# Substitutions in a minibinder against a bacterial YCII-related protein

The starting design is a 66-residue minibinder that lays two helices against its target, a bacterial YCII-related domain-containing protein. All structures and outcomes here are inferred from computational predictions rather than measured.

Target sequence: MRIMGLLKADKHSEAGAPPSMEMMQRMGTFVEEITKAGVMLSTDGLTPTSKGKRVRLSDGKVTVTDGPFTESKELIASYALFQVKTMDEAVKWTTRFLEVLGEGECELRPLFEASDFSPEETKR

Starting binder: SKKRSLVAWFQIFLTVARKLRKRMIREGDPDAEKYSNTDYFMMAFKIFLDNNLTFEEMVELAKKLN

The predicted pose of the binder on its target:
Amino acid sequence: MRIMGLLKADKHSEAGAPPSMEMMQRMGTFVEEITKAGVMLSTDGLTPTSKGKRVRLSDGKVTVTDGPFTESKELIASYALFQVKTMDEAVKWTTRFLEVLGEGECELRPLFEASDFSPEETKR
Amino acid sequence: SKKRSLVAWFQIFLTVARKLRKRMIREGDPDAEKYSNTDYFMMAFKIFLDNNLTFEEMVELAKKLN
């Protein structure tokens, strides 16, 4: 199953010091292991919402709104796409990632699969 | 909290690492396939340290490695 991991942005975060050598080594080890396991399909970081736009179509009308989106409580700092057998596997990998960062929150959302559109049953 | 800035640092080091690997393979370096992903990740960090680069300079490096 494919699962989207969404790392929450901290509203009070700003650019800080680069990682220490130890933190780089721990992250490097983690990235190697998750890649070798075939779990990490894709990952990237997102820029602040001040560089973003929203596009809305309603009643045949398009509106475009510039960031920042300060009203939103669900800002995203980065994403990762996992290939795993179970949600528990994604939770374990995400836990290890957050341990390297020291703290944080990731939301894990399964992607739709072809089996989700089976006439037999649709999963939650 | 500095977690989002740490993520940005990790992503730029990963980007440079991927591009270094692609470039070394493209240039026919016989050692390109011997290095692990961690080796390339740490090479990107070593370039950063040895050249006293800023974050913005790492971004420019990633563009030049295309």
């Amino acid at each position: 199953m494919r699962i989207m991991g969404l790392l929450k942005a901290d509203k009070h975060s700003e650019a800080g010091a680069p990682p220490s050598m130890e933190m780089m080594q721990r992250m490097g080890t983690f990235v190697e292991e998750i890649t070798k396991a075939g779990v990490m399909l894709s990952t990237d970081g997102l820029t602040p919402t001040s560089k973003g736009k929203r596009v809305r179509l309603s009643d045949g009308k398009v509106t475009v709104t510039d960031g920042p989106f300060t009203e939103s409580k669900e800002l995203i700092a980065s994403y990762a796409l996992f290939q795993v057998k179970t949600m528990d596997e994604a939770v374990k990998w995400t836990t290890r990632f957050l341990e390297v960062l020291g703290e944080g929150e990731c939301e894990l959302r399964p992607l739709f699969e072809a089996s989700d559109f089976s006439p037999e049953e649709t999963k939650r | 909290s500095k977690k989002r800035s740490l993520v940005a640092w990790f992503q730029i080091f990963l980007t440079v690492a991927r591009k270094l690997r692609k470039r070394m393979i493209r240039e026919g370096d016989p050692d390109a396939e011997k290095y692990s992903n961690t080796d390339y990740f740490m090479m990107a960090f070593k370039i950063f340290l040895d050249n006293n680069l800023t974050f913005e300079e790492m971004v420019e490096l990633a563009k030049k490695l295309n």

On the binder's first helix, Leu6, Trp9, Phe10 and Phe13 cover a nonpolar target surface that includes Pro18, Pro19, Met23, Met24 and Met27. Binder Gln11 rests on a target strand at Asp44 and Gly45. From the second helix, Phe41, Met42, Phe45 and Phe48 extend the nonpolar face, while Thr38 meets a target helix at Gly28 and Glu32.

Each variant is compared with the baseline, the best design up to that point.

## Gln11Leu/Phe41Met

In this binder, Gln11Leu/Phe41Met is predicted to leave binding about the same. In the first helix, leucine lies against target Asp44 and Gly45, as glutamine does. In the second, methionine only grazes target Met24 and Gly28, whereas the phenyl ring covers both and Met27 too. The thinner packing appears tolerable, and the starting design remains the baseline.

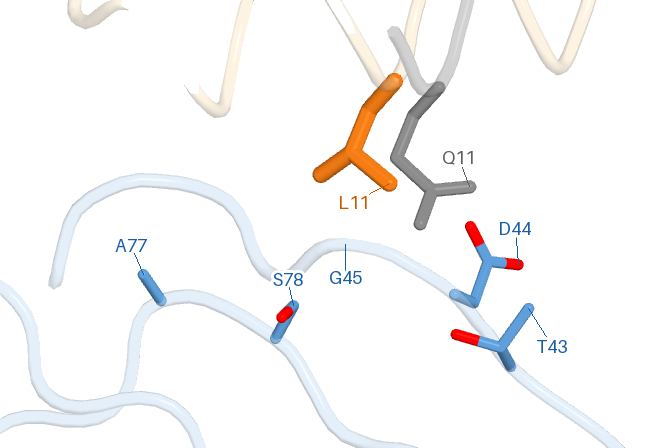
Gln11Leu, with the old side chain in gray, the new one in orange, and target residues including Thr43, Asp44 and Gly45 in blue. Throughout, dashed lines are the polar contacts of just the one model drawn; only those that persist from model to model count as bonds in the text.

## Trp9Leu

Once Trp9Leu is introduced, the binder is expected to hold the target more loosely. Tryptophan, in the first helix, lies on target Pro18 and Pro19 and hydrogen-bonds to the backbone of target Gly16. The variant cannot be placed reliably, so its contacts are unknown. Aromatic faces pair well with proline rings, and leucine plausibly suffers from having neither a ring nor a side-chain hydrogen-bond donor. Trp9 stays.

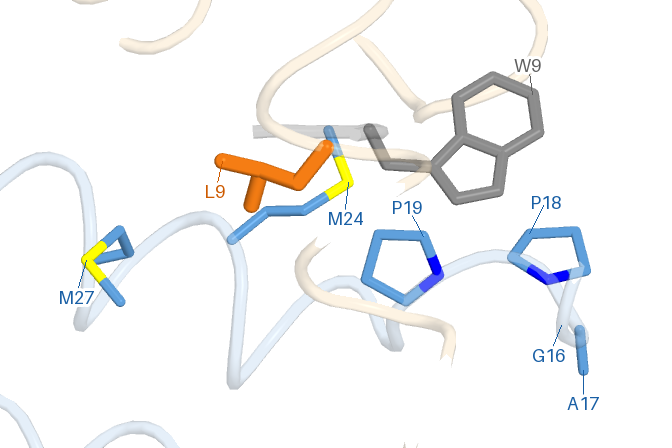
Trp9Leu beside target Gly16, Ala17, Pro18 and Pro19.

## Thr38Ile

Set against the baseline, Thr38Ile ranks lower for predicted binding. Threonine sits on target Gly28 and hydrogen-bonds to its backbone, while its own backbone bonds to target Glu32. Isoleucine keeps the branched shape but lacks the hydroxyl. This suggests a need for a polar group, although the variant yields no dependable pose in which to check. It is set aside.

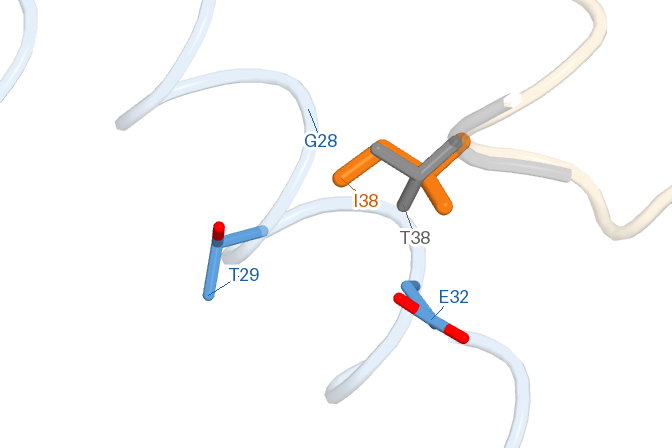
Thr38Ile with target Gly28, Thr29 and Glu32.

## Arg4Tyr/Thr15Lys

The Arg4Tyr/Thr15Lys variant is predicted to bind far more strongly. Neither original residue has a lasting contact with the target. Tyr4, in the binder's opening loop, just brushes target Gly16, while Lys15, in the first helix, forms a salt bridge with target Asp44. A long, positive side chain reaching a carboxylate is the likelier source of the gain, but the two effects are not separated. Both substitutions enter the baseline.

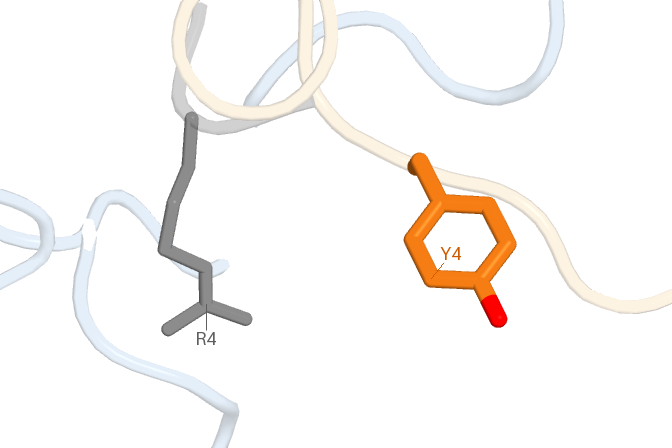
Arg4Tyr, with the old binder laid onto the new pose and no target residue near enough to draw.

## Trp9Ala/Phe41Met

With Trp9Ala/Phe41Met in place, modelled binding is far worse than the baseline's. Alanine touches target Pro19 but loses Pro18, and methionine touches target Gly28 but loses Met24 and Met27. Binder Phe10 also slips from target Pro19, Met23 and Met24 toward Val31, and new contacts from the opening loop evidently do not compensate.

The earlier variants make the missing tryptophan the main suspect, though Phe41Met may contribute. Neither substitution is kept.

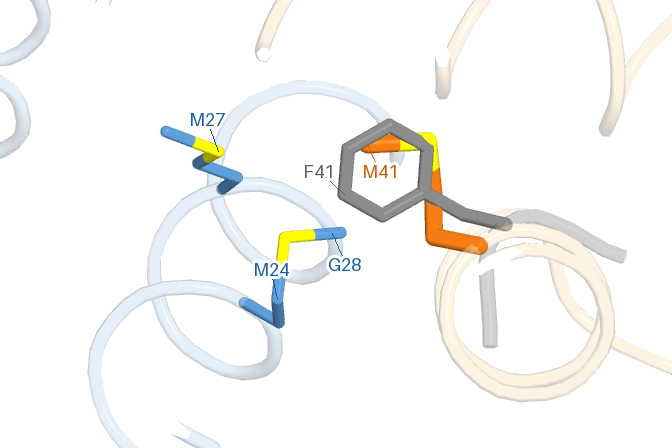
Phe41Met with target Met24, Met27 and Gly28.

## Lys3Gln

The computed outcome of Lys3Gln is no real change in binding. This position in the opening loop trades a contact with target Gly16 for one with neighboring Ala15. Lysine has no salt bridge to lose here, which may be why a neutral side chain serves equally well. The baseline keeps Lys3.

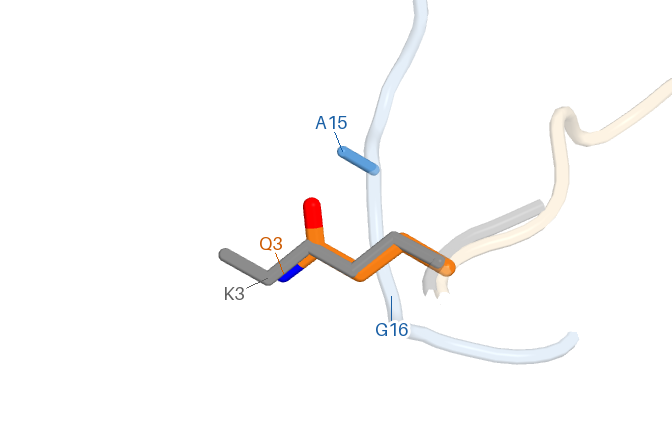
Lys3Gln near target Ala15 and Gly16.

## Ser36Asn

In this binder, Ser36Asn boosts predicted binding. Serine, in the loop before the second helix, hardly reaches target Glu32, whereas the larger asparagine settles against it. Binder Asn37 gains a hydrogen bond to that glutamate as the backbone of Thr38 loses one, and binder Gln11 picks up target Ser78. The benefit may therefore lie in a rearranged polar network as much as in the new side chain. Asn36 joins the baseline.

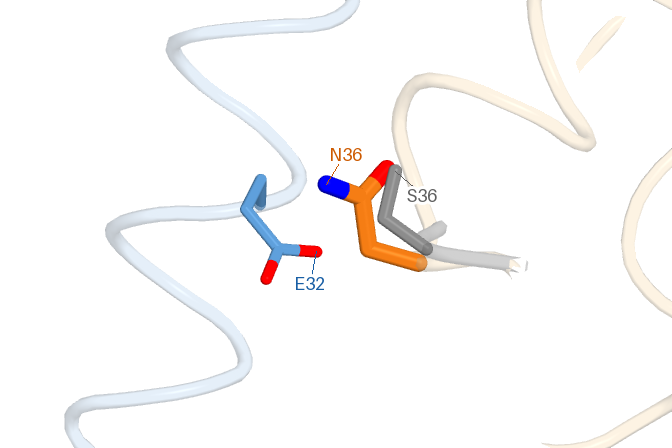
Ser36Asn beside target Glu32.

## Phe41Val

Carrying Phe41Val, the binder is expected to hold the target about as before. The short valine keeps target Gly28 but no longer reaches Met24 or Met27. Meanwhile binder Leu14 gains a contact with target Val31, which may offset the loss. The aromatic ring seems dispensable, but removing it brings no advantage, so Phe41 stays.

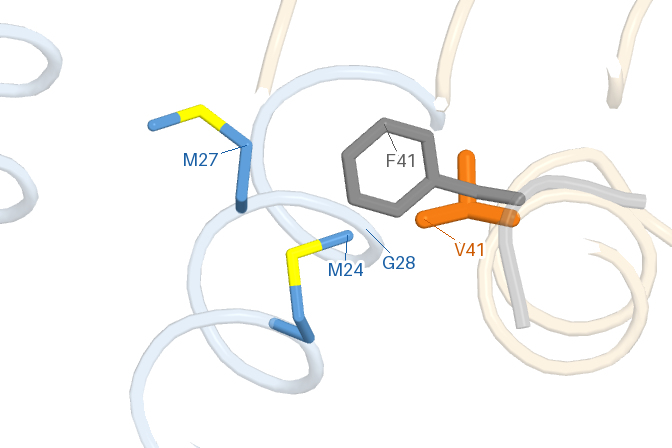
Phe41Val with target Met24, Met27 and Gly28.

## Leu14Asn

Compared with the baseline, Leu14Asn ranks lower for computed binding. Leucine, in the first helix, only skims target Val31 and Thr43. Asparagine rests against target Asp44 and hydrogen-bonds to it and to the Thr43 backbone, but the binder now sits in a different pose.

New hydrogen bonds need not be a net gain: polar groups must shed water to form them, and the altered pose may suit the rest of the interface less well. Leu14 is retained.

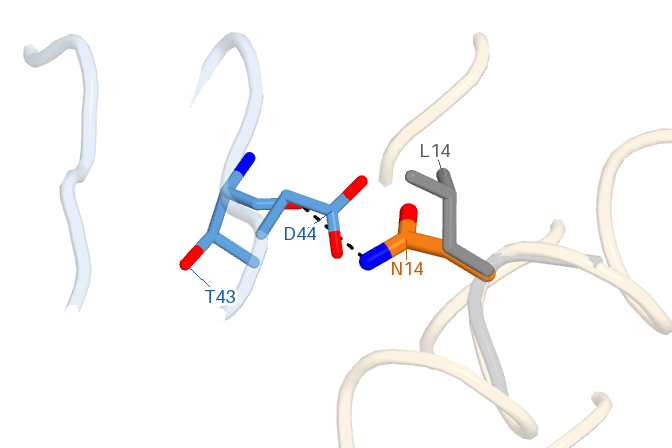
Leu14Asn near target Thr43 and Asp44, with the old binder laid onto the new pose.

## Phe41Leu

The Phe41Leu variant is predicted to bind about as strongly as the baseline. Leucine keeps target Met24 and Met27 and gives up Gly28, the reverse of valine, and binder Leu14 again gains target Val31. No single contact at position 41 appears essential. The baseline is unchanged.

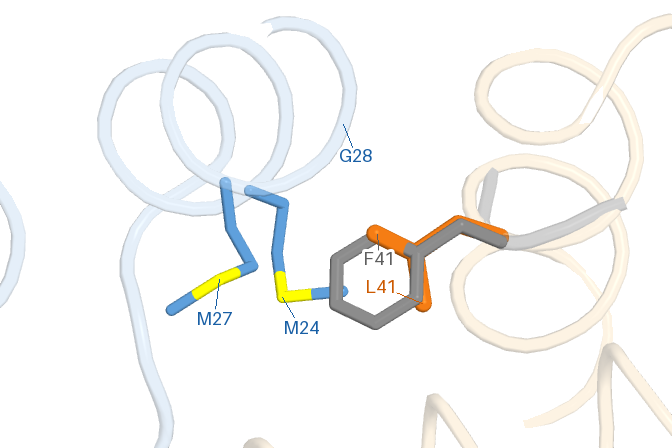
Phe41Leu with target Met24, Met27 and Gly28.

## Lys15Tyr/Thr38Gln

With Lys15Tyr/Thr38Gln in place, the target is predicted to be engaged less well. Tyr15 loses the salt bridge to target Asp44 and finds no stable partner. Gln38 stays on target Gly28, adds packing against Glu32, and hydrogen-bonds to Thr29 instead of the Gly28 backbone. Binder Gln11 also leaves target Ser78.

Since position 38 remains well connected, the broken salt bridge is the more plausible cause, though the pair cannot establish that. Both substitutions are dropped.

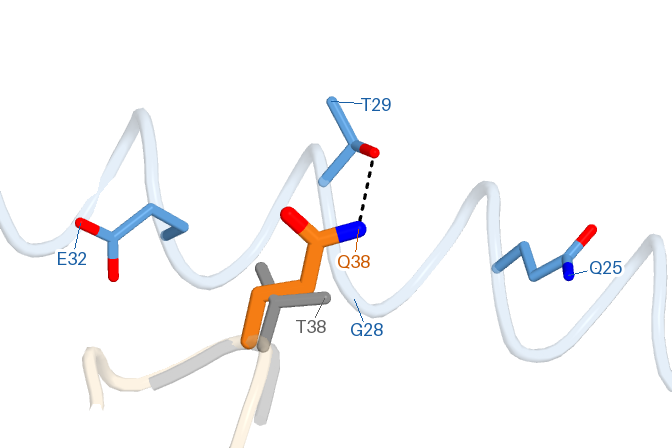
Thr38Gln among target Gln25, Gly28, Thr29 and Glu32.

## Gln11Leu/Phe41Met on the updated baseline

The modelled outcome of Gln11Leu/Phe41Met is now a loss of binding. In this baseline, Gln11 hydrogen-bonds to target Thr43 and touches Asp44, Gly45 and Ser78, of which leucine keeps only Asp44. Met41 holds target Met24 and Gly28 but loses Met27. Binder Asn37 and Thr38 gain contacts with target Val31 and Thr29, respectively.

The same pair is neutral in the starting design, where Gln11 lacks the Thr43 bond, so glutamine apparently has more to lose here. The pair is not kept.

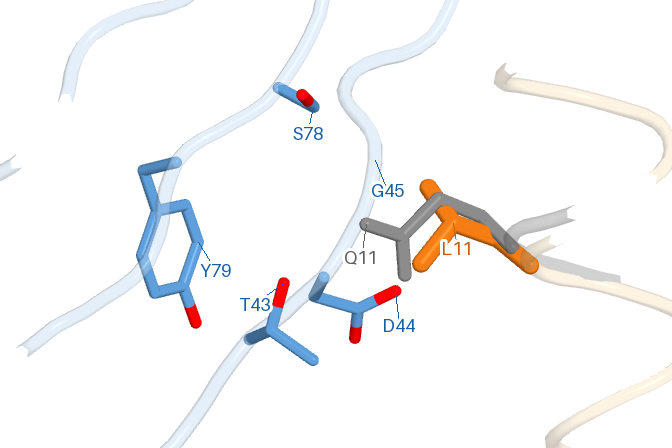
Gln11Leu with target Thr43, Asp44, Gly45, Ser78 and Tyr79.

## Phe41Met

On its own, Phe41Met does not appreciably alter predicted binding. Methionine again keeps target Met24 and Gly28 without Met27, while binder Leu14 and Asn37 both gain target Val31. This points to Gln11Leu, alone or in combination with the methionine, as the source of the preceding loss. The baseline retains Phe41.

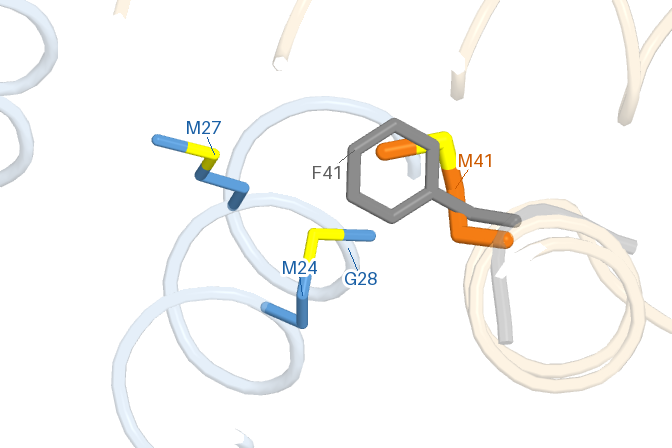
Phe41Met beside target Met24, Met27 and Gly28.

## Gln11Asp

Once Gln11Asp is introduced, the binder is expected to hold the target far more loosely. Aspartate hydrogen-bonds to the backbone of target Gly45, but it gives up glutamine's packing and Thr43 bond and puts a negative charge close to target Asp44. Repulsion between the carboxylates would explain why this loss is large, whereas the variants with uncharged leucine lose less or nothing. Gln11 stays.

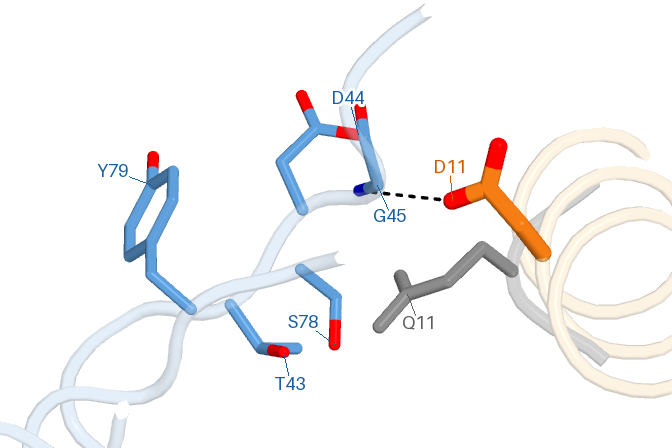
Gln11Asp with target Thr43, Asp44, Gly45, Ser78 and Tyr79.

## Thr38Lys

Benchmarked against the baseline, Thr38Lys ranks far higher for predicted binding. Threonine engages only target Gly28. Lysine gives up that backbone hydrogen bond but lies along target Gln25, Gly28 and Thr29, hydrogen-bonding to Gln25 and Thr29. Binder Gln11 loses target Ser78.

Glycine leaves an open spot on a helix surface, and lysine seems well suited to crossing it and reaching the polar neighbors. No salt bridge appears, so reach and hydrogen bonding are the likelier explanation. Lys38 is carried forward.

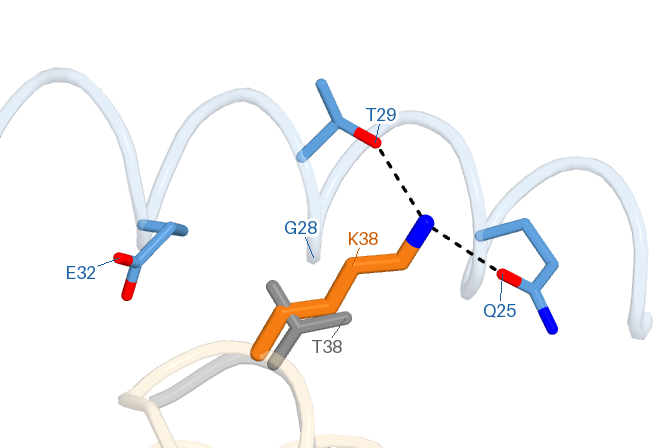
Thr38Lys among target Gln25, Gly28, Thr29 and Glu32.

## Phe13Glu/Phe48Leu

The Phe13Glu/Phe48Leu variant is predicted to bind less strongly. In the first helix, Glu13 keeps target Met24 but loses Pro19. In the second, Leu48 preserves the contact with target Pro18. Binder Leu6 and Phe10 both leave target Met23, and Phe10 also leaves Pro19, although new contacts form with target Ala15, Ala17 and Val31.

A carboxylate on this nonpolar surface is the likelier problem, but the smaller side chain at position 48 may share the blame. Neither substitution is kept.

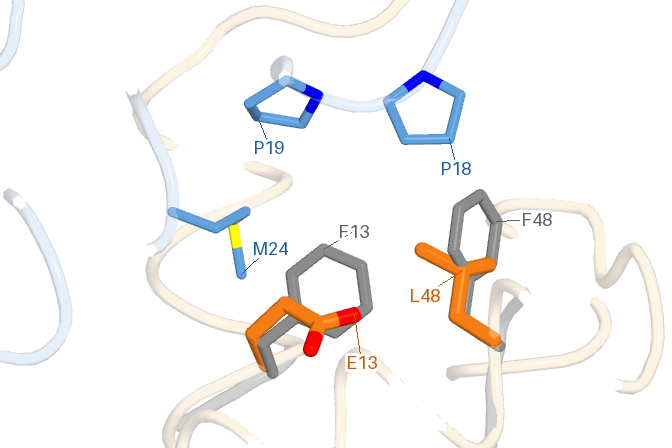
Phe13Glu/Phe48Leu with target Pro18, Pro19 and Met24.

## What this target wants from a binder

The best design of the series carries Arg4Tyr/Thr15Lys/Ser36Asn/Thr38Lys. It ranks far above the start for predicted binding, and its interface is modelled with confidence.

Final binder: SKKYSLVAWFQIFLKVARKLRKRMIREGDPDAEKYNNKDYFMMAFKIFLDNNLTFEEMVELAKKLN

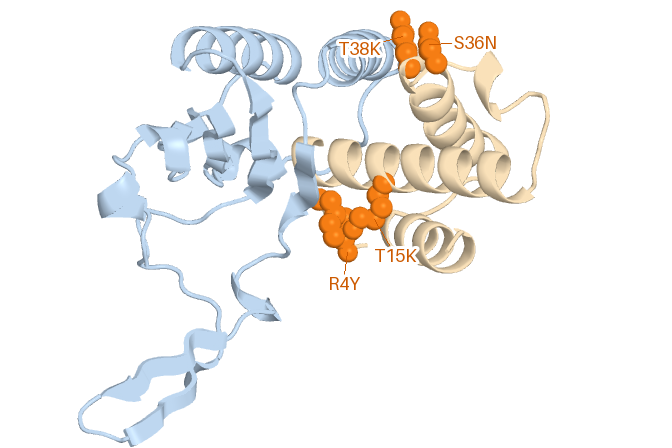
The final complex, with the target in pale blue, the binder in pale orange and the side chains that differ from the start as orange spheres.

The predictions favor a nonpolar face over the target's prolines and methionines, supplied by binder Leu6, Trp9, Phe10, Phe13, Phe41, Met42, Phe45 and Phe48. Several of these are implicated by their contacts alone. Position 9 does best with tryptophan, whereas position 41 accepts phenylalanine, leucine, methionine or valine.

Around that face, they favor polar side chains long enough to reach a partner. On one side, binder Gln11 bonds to target Thr43 and binder Lys15 pairs with target Asp44. On the other, binder Asn36 and Asn37 meet target Glu32, and binder Lys38 reaches target Gln25 and Thr29.

The predictions argue against shrinking binder Trp9, placing isoleucine at position 38 or asparagine at position 14, and probably against charging position 13 or removing the charge at position 15. They strongly disfavor aspartate at binder position 11, where it faces the like charge of target Asp44.